User: The target is a PemK-like protein from Eubacteriales.

Target sequence: MITEGEIWLVNFPFEENPNQFLPRPVIVLNVDLPQILSTKVTKHDPRATDRYDTPIQYWKEANLKYPSTARVSKTVPLKLSNFIHFIGRANFNDLLKIQEMYTEFFFKHM

Starting nanobody, numbered sequentially like the target: DVQLVESGGGLVQPGGSLRLSCAASESISRFSLTAWYRQGPGEQRELVAVILSFGTTNYADSVKGRFTISRDNAKNMVYLLMSNLRPEDTAVYYCNRLQLQPWGQGTQVTVSS

Backbone model:
């Protein structure tokens, strides 16, 4: 069972070509089956051009190999079939901050 | 599928208060991300408030400080407490899960002298 705050490797859609997928880690923000709202995780630093990029402060605890960033603007609904394997669980403070940033993103762009 | 039913609307004077209810057909685990929307006469439906599974909330600027979204997980309910109501808040109010499904009937709120 997939729950909010879990980090998974998933088949993640390309922004330019959403019919194509590549394995990427995500943080699960909201589970409302059949949709699993998930935020892309990257090892790259927060970009100055995207105010919604949110650093994952407790990345070791979450079983990530590198300091990582949640790319809140790259939050998409996924299906169970996109989920490959469990990585870890985000620290609650990181999850809360990412969720707060997503609500700001949602109000501005949705 | 979770079904959401809105209630609690009515006629209220400017400055008054009203609490809207959003009843979910299933347990709290499926009621994790809920939003209130409203649609005034001749207007597009607009987002008013959102609540996430861990209680994180956000509001449209037009209602911030006056409206409060909350959740009672034991009752499978989400509420919108509206205070200091203005004629501009007159609308049909809907609750929905962010990315799902048909809109309900909504509940009419009318703010008039």
């Amino acid at each position: 069972m997939i729950t909010e705050g879990e980090i998974w490797l998933v088949n993640f859609p390309f922004e330019e070509n959403p019919n194509q997928f590549l394995p990427r880690p995500v943080i699960v923000l909201n589970v409302d089956l059949p949709q699993i709202l998930s935020t892309k995780v990257t090892k790259h630093d927060p970009r100055a051009t995207d105010r919604y990029d949110t650093p994952i402060q407790y990345w070791k605890e979450a079983n990530l190999k590198y300091p990582s960033t949640a790319r809140v603007s790259k939050t998409v609904p996924l299906k169970l079939s996109n989920f490959i394997h469990f990585i870890g669980r985000a620290n609650f403070n990181d999850l809360l901050k990412i969720q707060e940033m997503y609500t700001e993103f949602f109000f501005k762009h949705m | 599928d979770v079904q959401l039913v809105e209630s609690g609307g009515g006629l209220v004077q400017p400055g008054g208060s009203l609490r809207l209810s959003c009843a979910a057909s299933e347990s709290i685990s499926r009621f994790s991300l809920t939003a209130w929307y409203r649609q005034g006469p001749g207007e597009q439906r607009e987002l008013v408030a959102v609540i996430l599974s861990f209680g994180t909330t956000n509001y449209a600027d037009s209602v911030k400080g006056r409206f409060t979204i909350s959740r009672d997980n034991a009752k499978n309910m989400v509420y919108l407490l509206m205070s200091n109501l203005r004629p501009e808040d007159t609308a049909v109010y809907y609750c929905n899960r962010l990315q799902l499904q048909p809109w309900g009937q909504g509940t009419q709120v009318t703010v008039s002298s």

All structures and binding outcomes here are predictions from modelled complexes of the two proteins, not measurements.

How does a candidate with the binder changes F31->A + S53->V + L100->F fare?

Reply: It outperforms the starting nanobody in silico by a wide margin and becomes the working design. In CDR2, S53 only grazes the target's E4, whereas V53 rests against it. In CDR3, F100 lies against target Q35, which leucine hardly reached. Position 31 in CDR1 has no steady contact either way.

Elsewhere, binder R30 gains a salt bridge to target E4 and binder V50 meets target F106, while binder S32 loses its hydrogen bond to the backbone of target V31. Closer packing and the new charge pair may explain the gain, but no single change can take the credit.

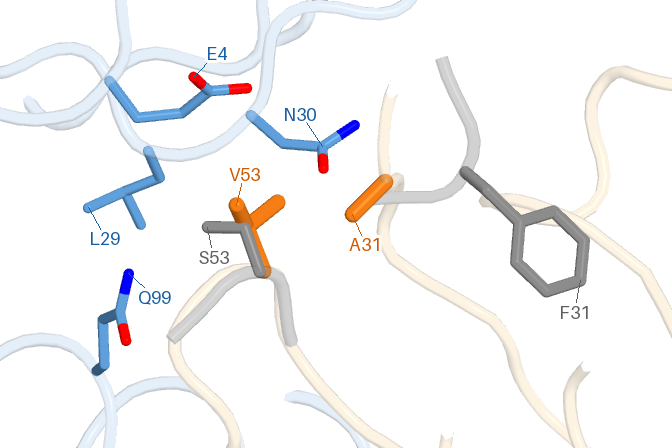
S53->V and F31->A are shown near target E4, L29, N30 and Q99, with old side chains in gray, new ones in orange and target residues in blue. Each close-up shows one of several predicted models, with close polar atoms joined by dashes; the text follows the consensus of the predictions, so the two can differ.

User: What happens with L52->R + F54->V?

Reply: This candidate badly underperforms the working design in silico, and its position on the target is uncertain. In the working design, L52 lies against target Q99 and T103, and F54 against target E4, F92, L95 and Q99. Arginine brings a charge to an uncharged contact, and valine has far less reach than an aromatic ring. Either could be responsible, and neither is kept.

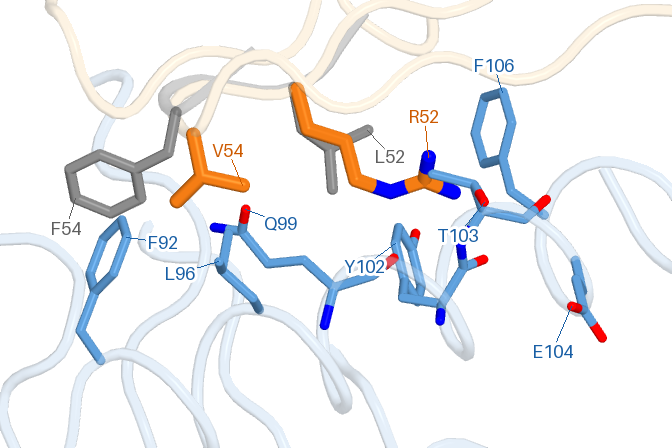
L52->R and F54->V are laid onto the earlier design's pose, near target F92, Q99, Y102 and T103.

User: What about N58->M, also in CDR2?

Reply: It underperforms heavily in silico, so N58 stays. The asparagine hydrogen-bonds to target T103 and nestles against both that residue and target F107. The methionine version cannot be placed reliably, so its contacts are unknown. Its side chain lacks the amide, which suggests that the hydrogen bond matters.

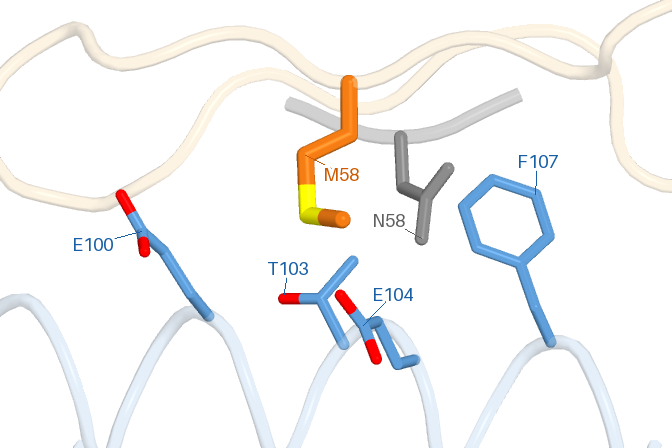
N58->M is shown with target E100, T103, E104 and F107.

User: How does A35->M + R97->N compare?

Reply: In silico it underperforms by a long way, and both changes are dropped. M35 in CDR1 reaches target F106, which alanine only brushed, and binder L98 gains contact with target L37. But R97 in CDR3 lay against target D32 and formed a salt bridge with it, while the shorter, neutral N97 scarcely reaches it. Losing that charge pair is a plausible cause, though the bulkier methionine may contribute.

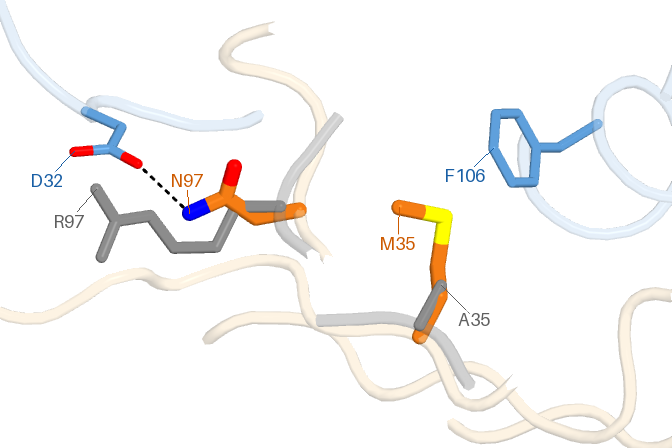
R97->N and A35->M are shown with target D32 and F106.

User: And L33->I, in CDR1?

Reply: The candidate underperforms sharply in silico, so leucine remains. Both residues hydrogen-bond through their backbone to target N30, and isoleucine adds a packing contact there. However, the nanobody shifts: its V50 loses target F106, and its F54 and T56 lose target Q99. Isoleucine branches closer to the backbone than leucine does, which may alter how the loop sits.

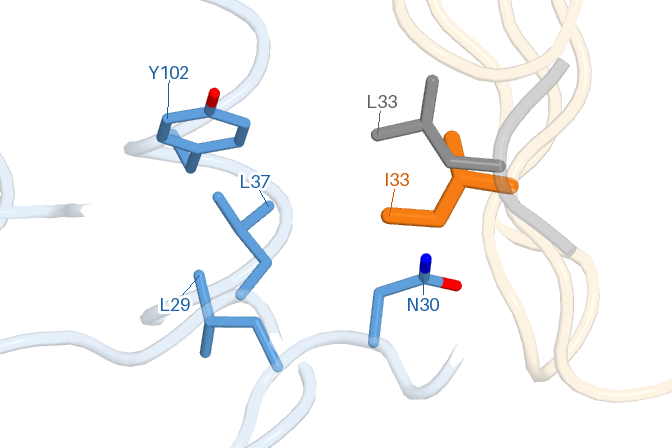
L33->I is shown among target L29, N30, L37 and Y102.

User: What does R30->N + V50->T do?

Reply: It greatly underperforms in silico and is set aside. Binder R30 had a salt bridge to target E4 and a hydrogen bond to the backbone of target V31, while its replacement holds no steady contact. In CDR2, V50 sat against target T103, F106 and F107, but the more polar threonine only skims T103.

The pose moves too. Binder Y37, V53 and N96 pick up target F107, Q99 and F106 respectively, while binder L47, L52 and F54 lose target F106, T103 and E4. With both a charge pair and a hydrophobic contact gone, the blame cannot be divided.

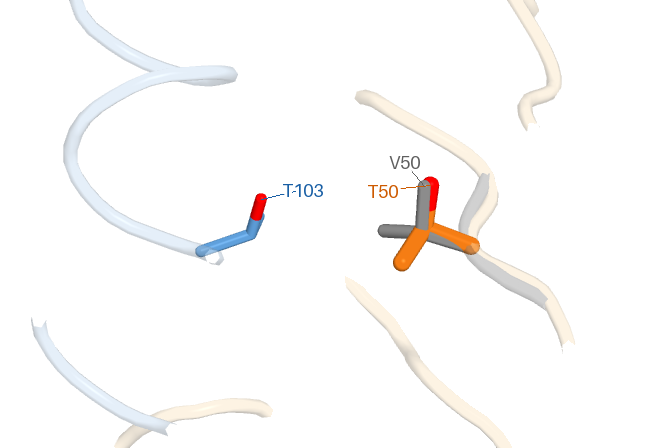
V50->T is shown near target T103, with the old binder laid onto the new pose.

User: How does T57->Y turn out?

Reply: It performs about level with the working design in silico, and T57 is retained. Threonine and tyrosine alike make only glancing contact with target T103, so the ring seems to find nothing useful to cover. Binder F54 loses contact with target Q99 at no evident cost.

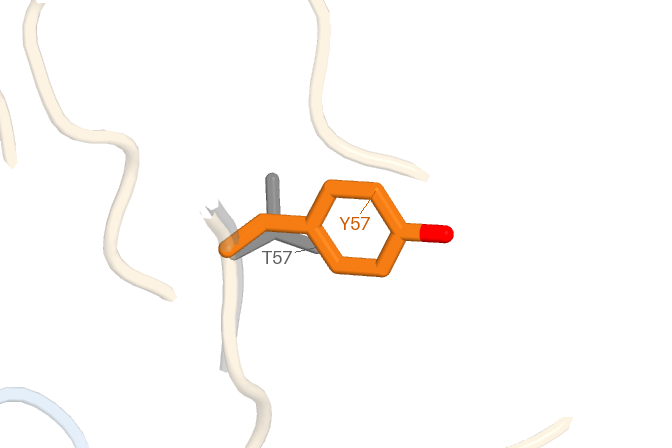
T57->Y is shown with no target residue close enough to draw.

User: What comes of L52->F + N58->I + L98->F?

Reply: The trio underperforms severely in silico and is discarded. No dependable pose emerges for it. Before the changes, L52 contacts target Q99 and T103, N58 hydrogen-bonds to T103, and L98 in CDR3 lightly touches target L37. Isoleucine cannot supply that hydrogen bond, and the larger rings might crowd the interface, but these possibilities cannot be separated.

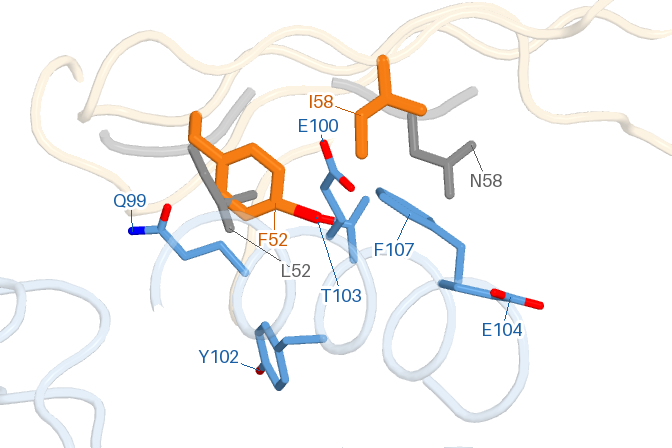
N58->I and L52->F are shown near target Q99, Y102, T103 and F107.

User: And T56->V?

Reply: Valine outperforms threonine in silico, and this candidate becomes the working design. Both of these CDR2 residues lie against target Q99 and E100. The change swaps a hydroxyl for a methyl while keeping the shape, which may suit the nonpolar stems of those target side chains. Binder L98 also gains contact with target L37, while binder F54 loses target Q99.

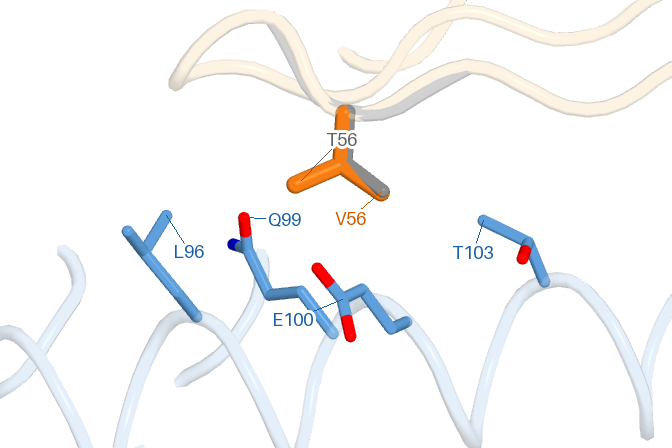
T56->V is shown with target L96, Q99, E100 and T103.

User: From there, how does V56->N + Y59->F fare?

Reply: It underperforms by a large margin in silico, leaving the working design as it is. Where V56 sat snugly on target Q99 and E100, asparagine only brushes them and target L96. Binder V50 also loses target F106. Position 59 in CDR2 is barely within reach of target F107 with either ring, so the lost packing at 56 looks the likelier cause.

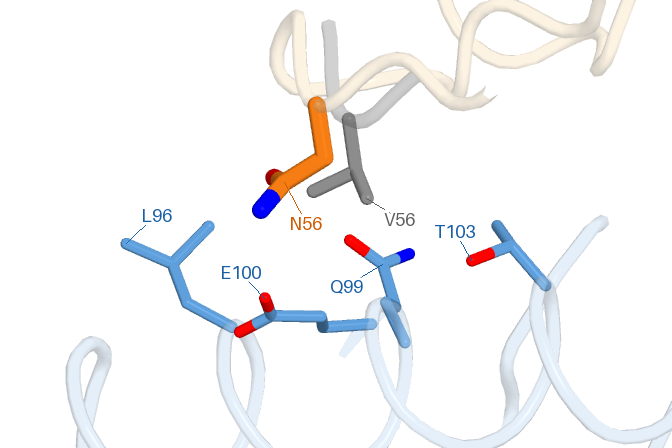
V56->N is shown beside target L96, Q99, E100 and T103.

User: What does N58->M do with V56 in place?

Reply: Again it underperforms heavily in silico and is rejected. This time the model places methionine against target T103, E104 and F107, without the hydrogen bond to T103. Binder L52, V56 and L98 also lose their contacts with target T103, Q99 and L37 respectively. Extra nonpolar reach apparently does not make up for asparagine's compact, polar fit.

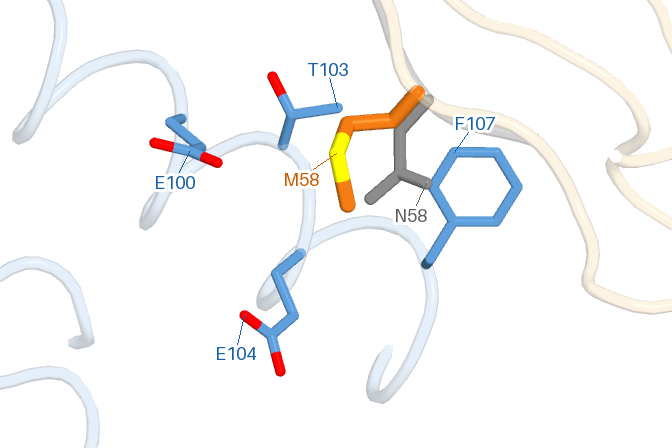
N58->M is shown alongside target E100, T103, E104 and F107.

User: What about changing the binder's own Q99, with Q99->G?

Reply: The two designs are roughly tied in silico, so glutamine stays. This CDR3 residue only skims target Q35 and P77, and glycine makes no steady contact. The side chain appears to contribute little.

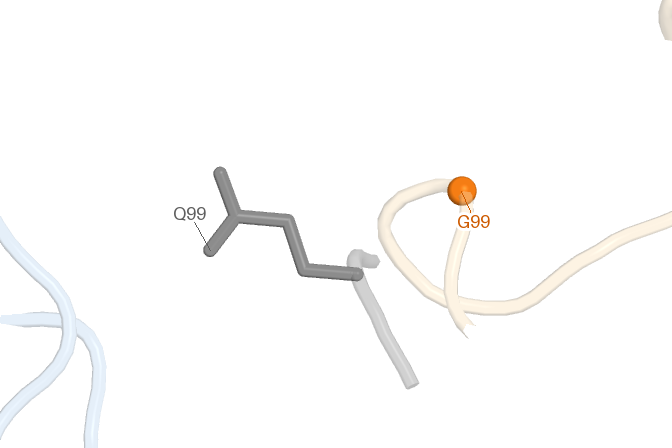
Q99->G is shown with the old binder laid onto the new pose and no target residue near enough to draw.

User: How does S32->D + V50->S compare?

Reply: This pair strongly underperforms in silico, with no trustworthy placement on the target, and is not kept. Binder S32 in CDR1 rests against target D32, so an aspartate there could bring like charges together. Serine at 50 also gives up the nonpolar bulk that met target T103, F106 and F107. Either is a reasonable explanation.

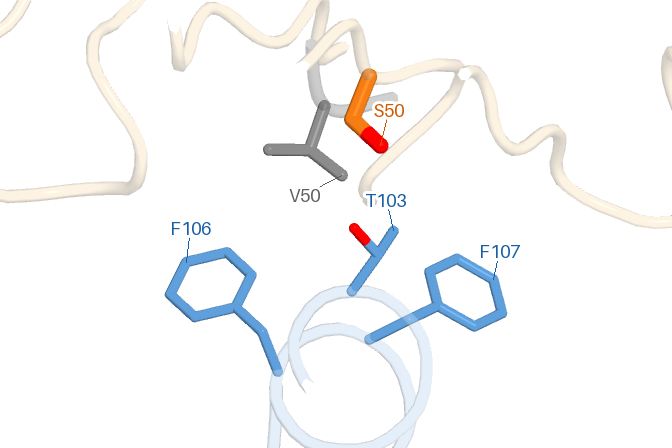
V50->S is shown with target T103, F106 and F107.

User: And S32->A + Y59->F?

Reply: Together they outperform the working design in silico, and both are carried forward. Binder A32 lies against target D32 as serine did, and F59 stays at the fringe of target F107 as tyrosine did. Binder R30 regains its hydrogen bond to the backbone of target V31. Each change removes a hydroxyl, but their own contacts do not explain the gain or show which matters.

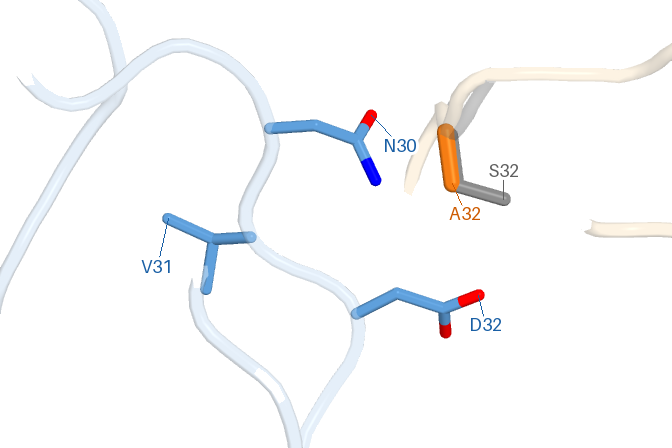
S32->A is shown with target N30, V31 and D32.

User: What happens with L33->I + Q101->E?

Reply: The candidate plainly underperforms in silico, and neither change is adopted. I33 again keeps the backbone hydrogen bond to target N30 and adds packing there. Position 101 in CDR3 has no steady contact as either residue. Binder V53, F54 and R97 gain contact with target N30, Q99 and D32 respectively, so the contacts do not account for the decline. The earlier isoleucine result makes L33->I a suspect.

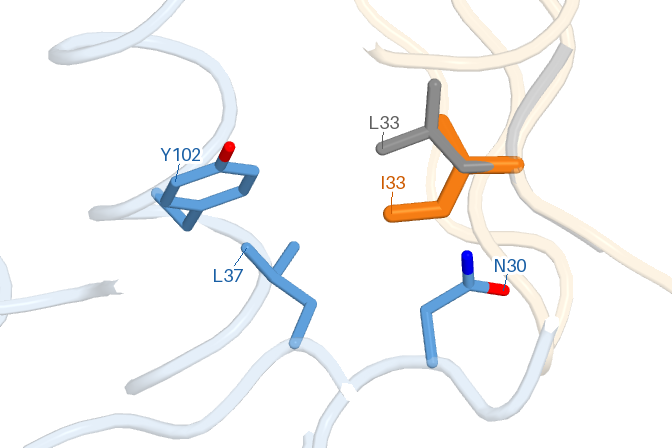
L33->I is shown near target N30, L37 and Y102.

User: How about N58->M + F59->Y + Q99->G?

Reply: In silico this combination underperforms by a wide margin and is dropped. Its pose is too uncertain to read. In the working design, binder F59 and Q99 only graze target F107 and Q35, while N58 hydrogen-bonds to target T103. Methionine is the leading suspect, since it did poorly alone and the glycine change alone made little difference.

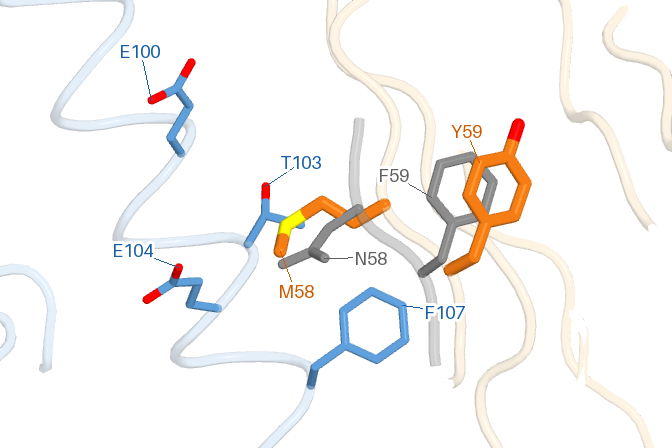
N58->M and F59->Y are shown with target E100, T103, E104 and F107.

User: And V53->L?

Reply: Leucine underperforms valine in silico by a large amount, so V53 stays. Both rest against target E4, and the contacts offer no clear explanation. The longer side chain may fit less well, or valine's branching may help shape CDR2.

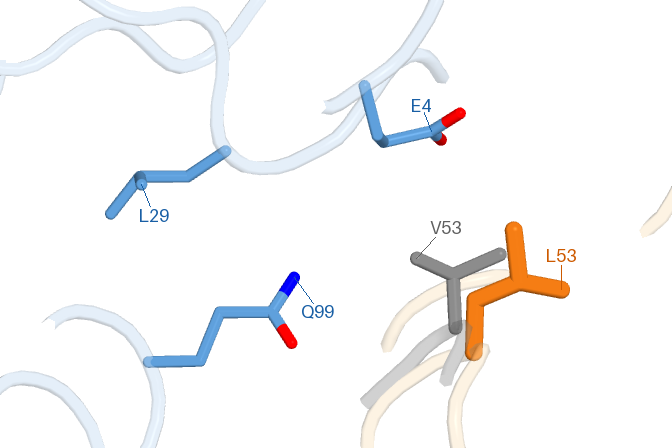
V53->L is shown with target E4, L29 and Q99.

User: Which design is best overall, and what does this target want from a binder?

Reply: The best carries F31->A + S32->A + S53->V + T56->V + Y59->F + L100->F. It far outperforms the starting nanobody in silico, and its interface is predicted with confidence.

Its sequence is: DVQLVESGGGLVQPGGSLRLSCAASESISRAALTAWYRQGPGEQRELVAVILVFGVTNFADSVKGRFTISRDNAKNMVYLLMSNLRPEDTAVYYCNRLQFQPWGQGTQVTVSS

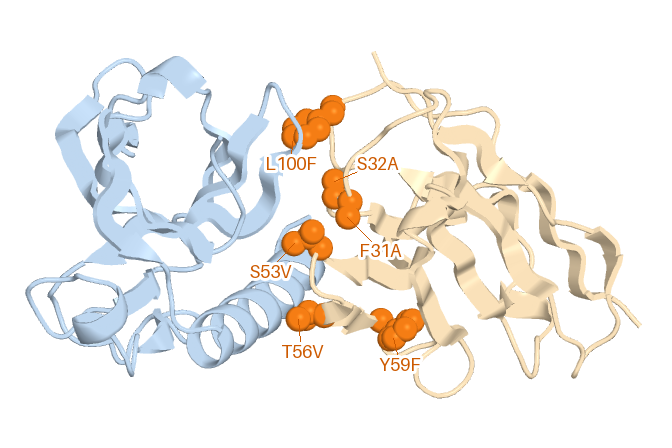
The whole final complex is shown with the target in pale blue, the binder in pale orange and side chains that differ from the start as orange spheres.

The predictions favor nonpolar side chains along the target's helical surface. Binder L47 in the framework and V50 cover target F106 and F107, and binder L98 meets target L37 and F106. Binder L52 lies on target Q99 and T103, the ring of binder F54 reaches target F92 and L95, and a compact valine at 56 suits target Q99 and E100.

They also favor a few specific polar partners. Binder R30 and R97 pair with target E4 and D32, binder N58 hydrogen-bonds to target T103, and the backbone of binder L33 bonds to target N30. Around these, binder V53 rests on target E4, and binder A32 and F100 on target D32.

The clearest things to avoid, from single changes, are methionine at binder position 58, isoleucine at 33 and leucine at 53. Combined changes also argue, less directly, against removing either arginine, putting polar residues at 50, asparagine at 56 or an acid at 32, and replacing L52 or F54. Binder positions 57 and 99 tolerate the changes tried. Overall, the predictions favor well-fitting side chains that preserve the polar pairings over added bulk.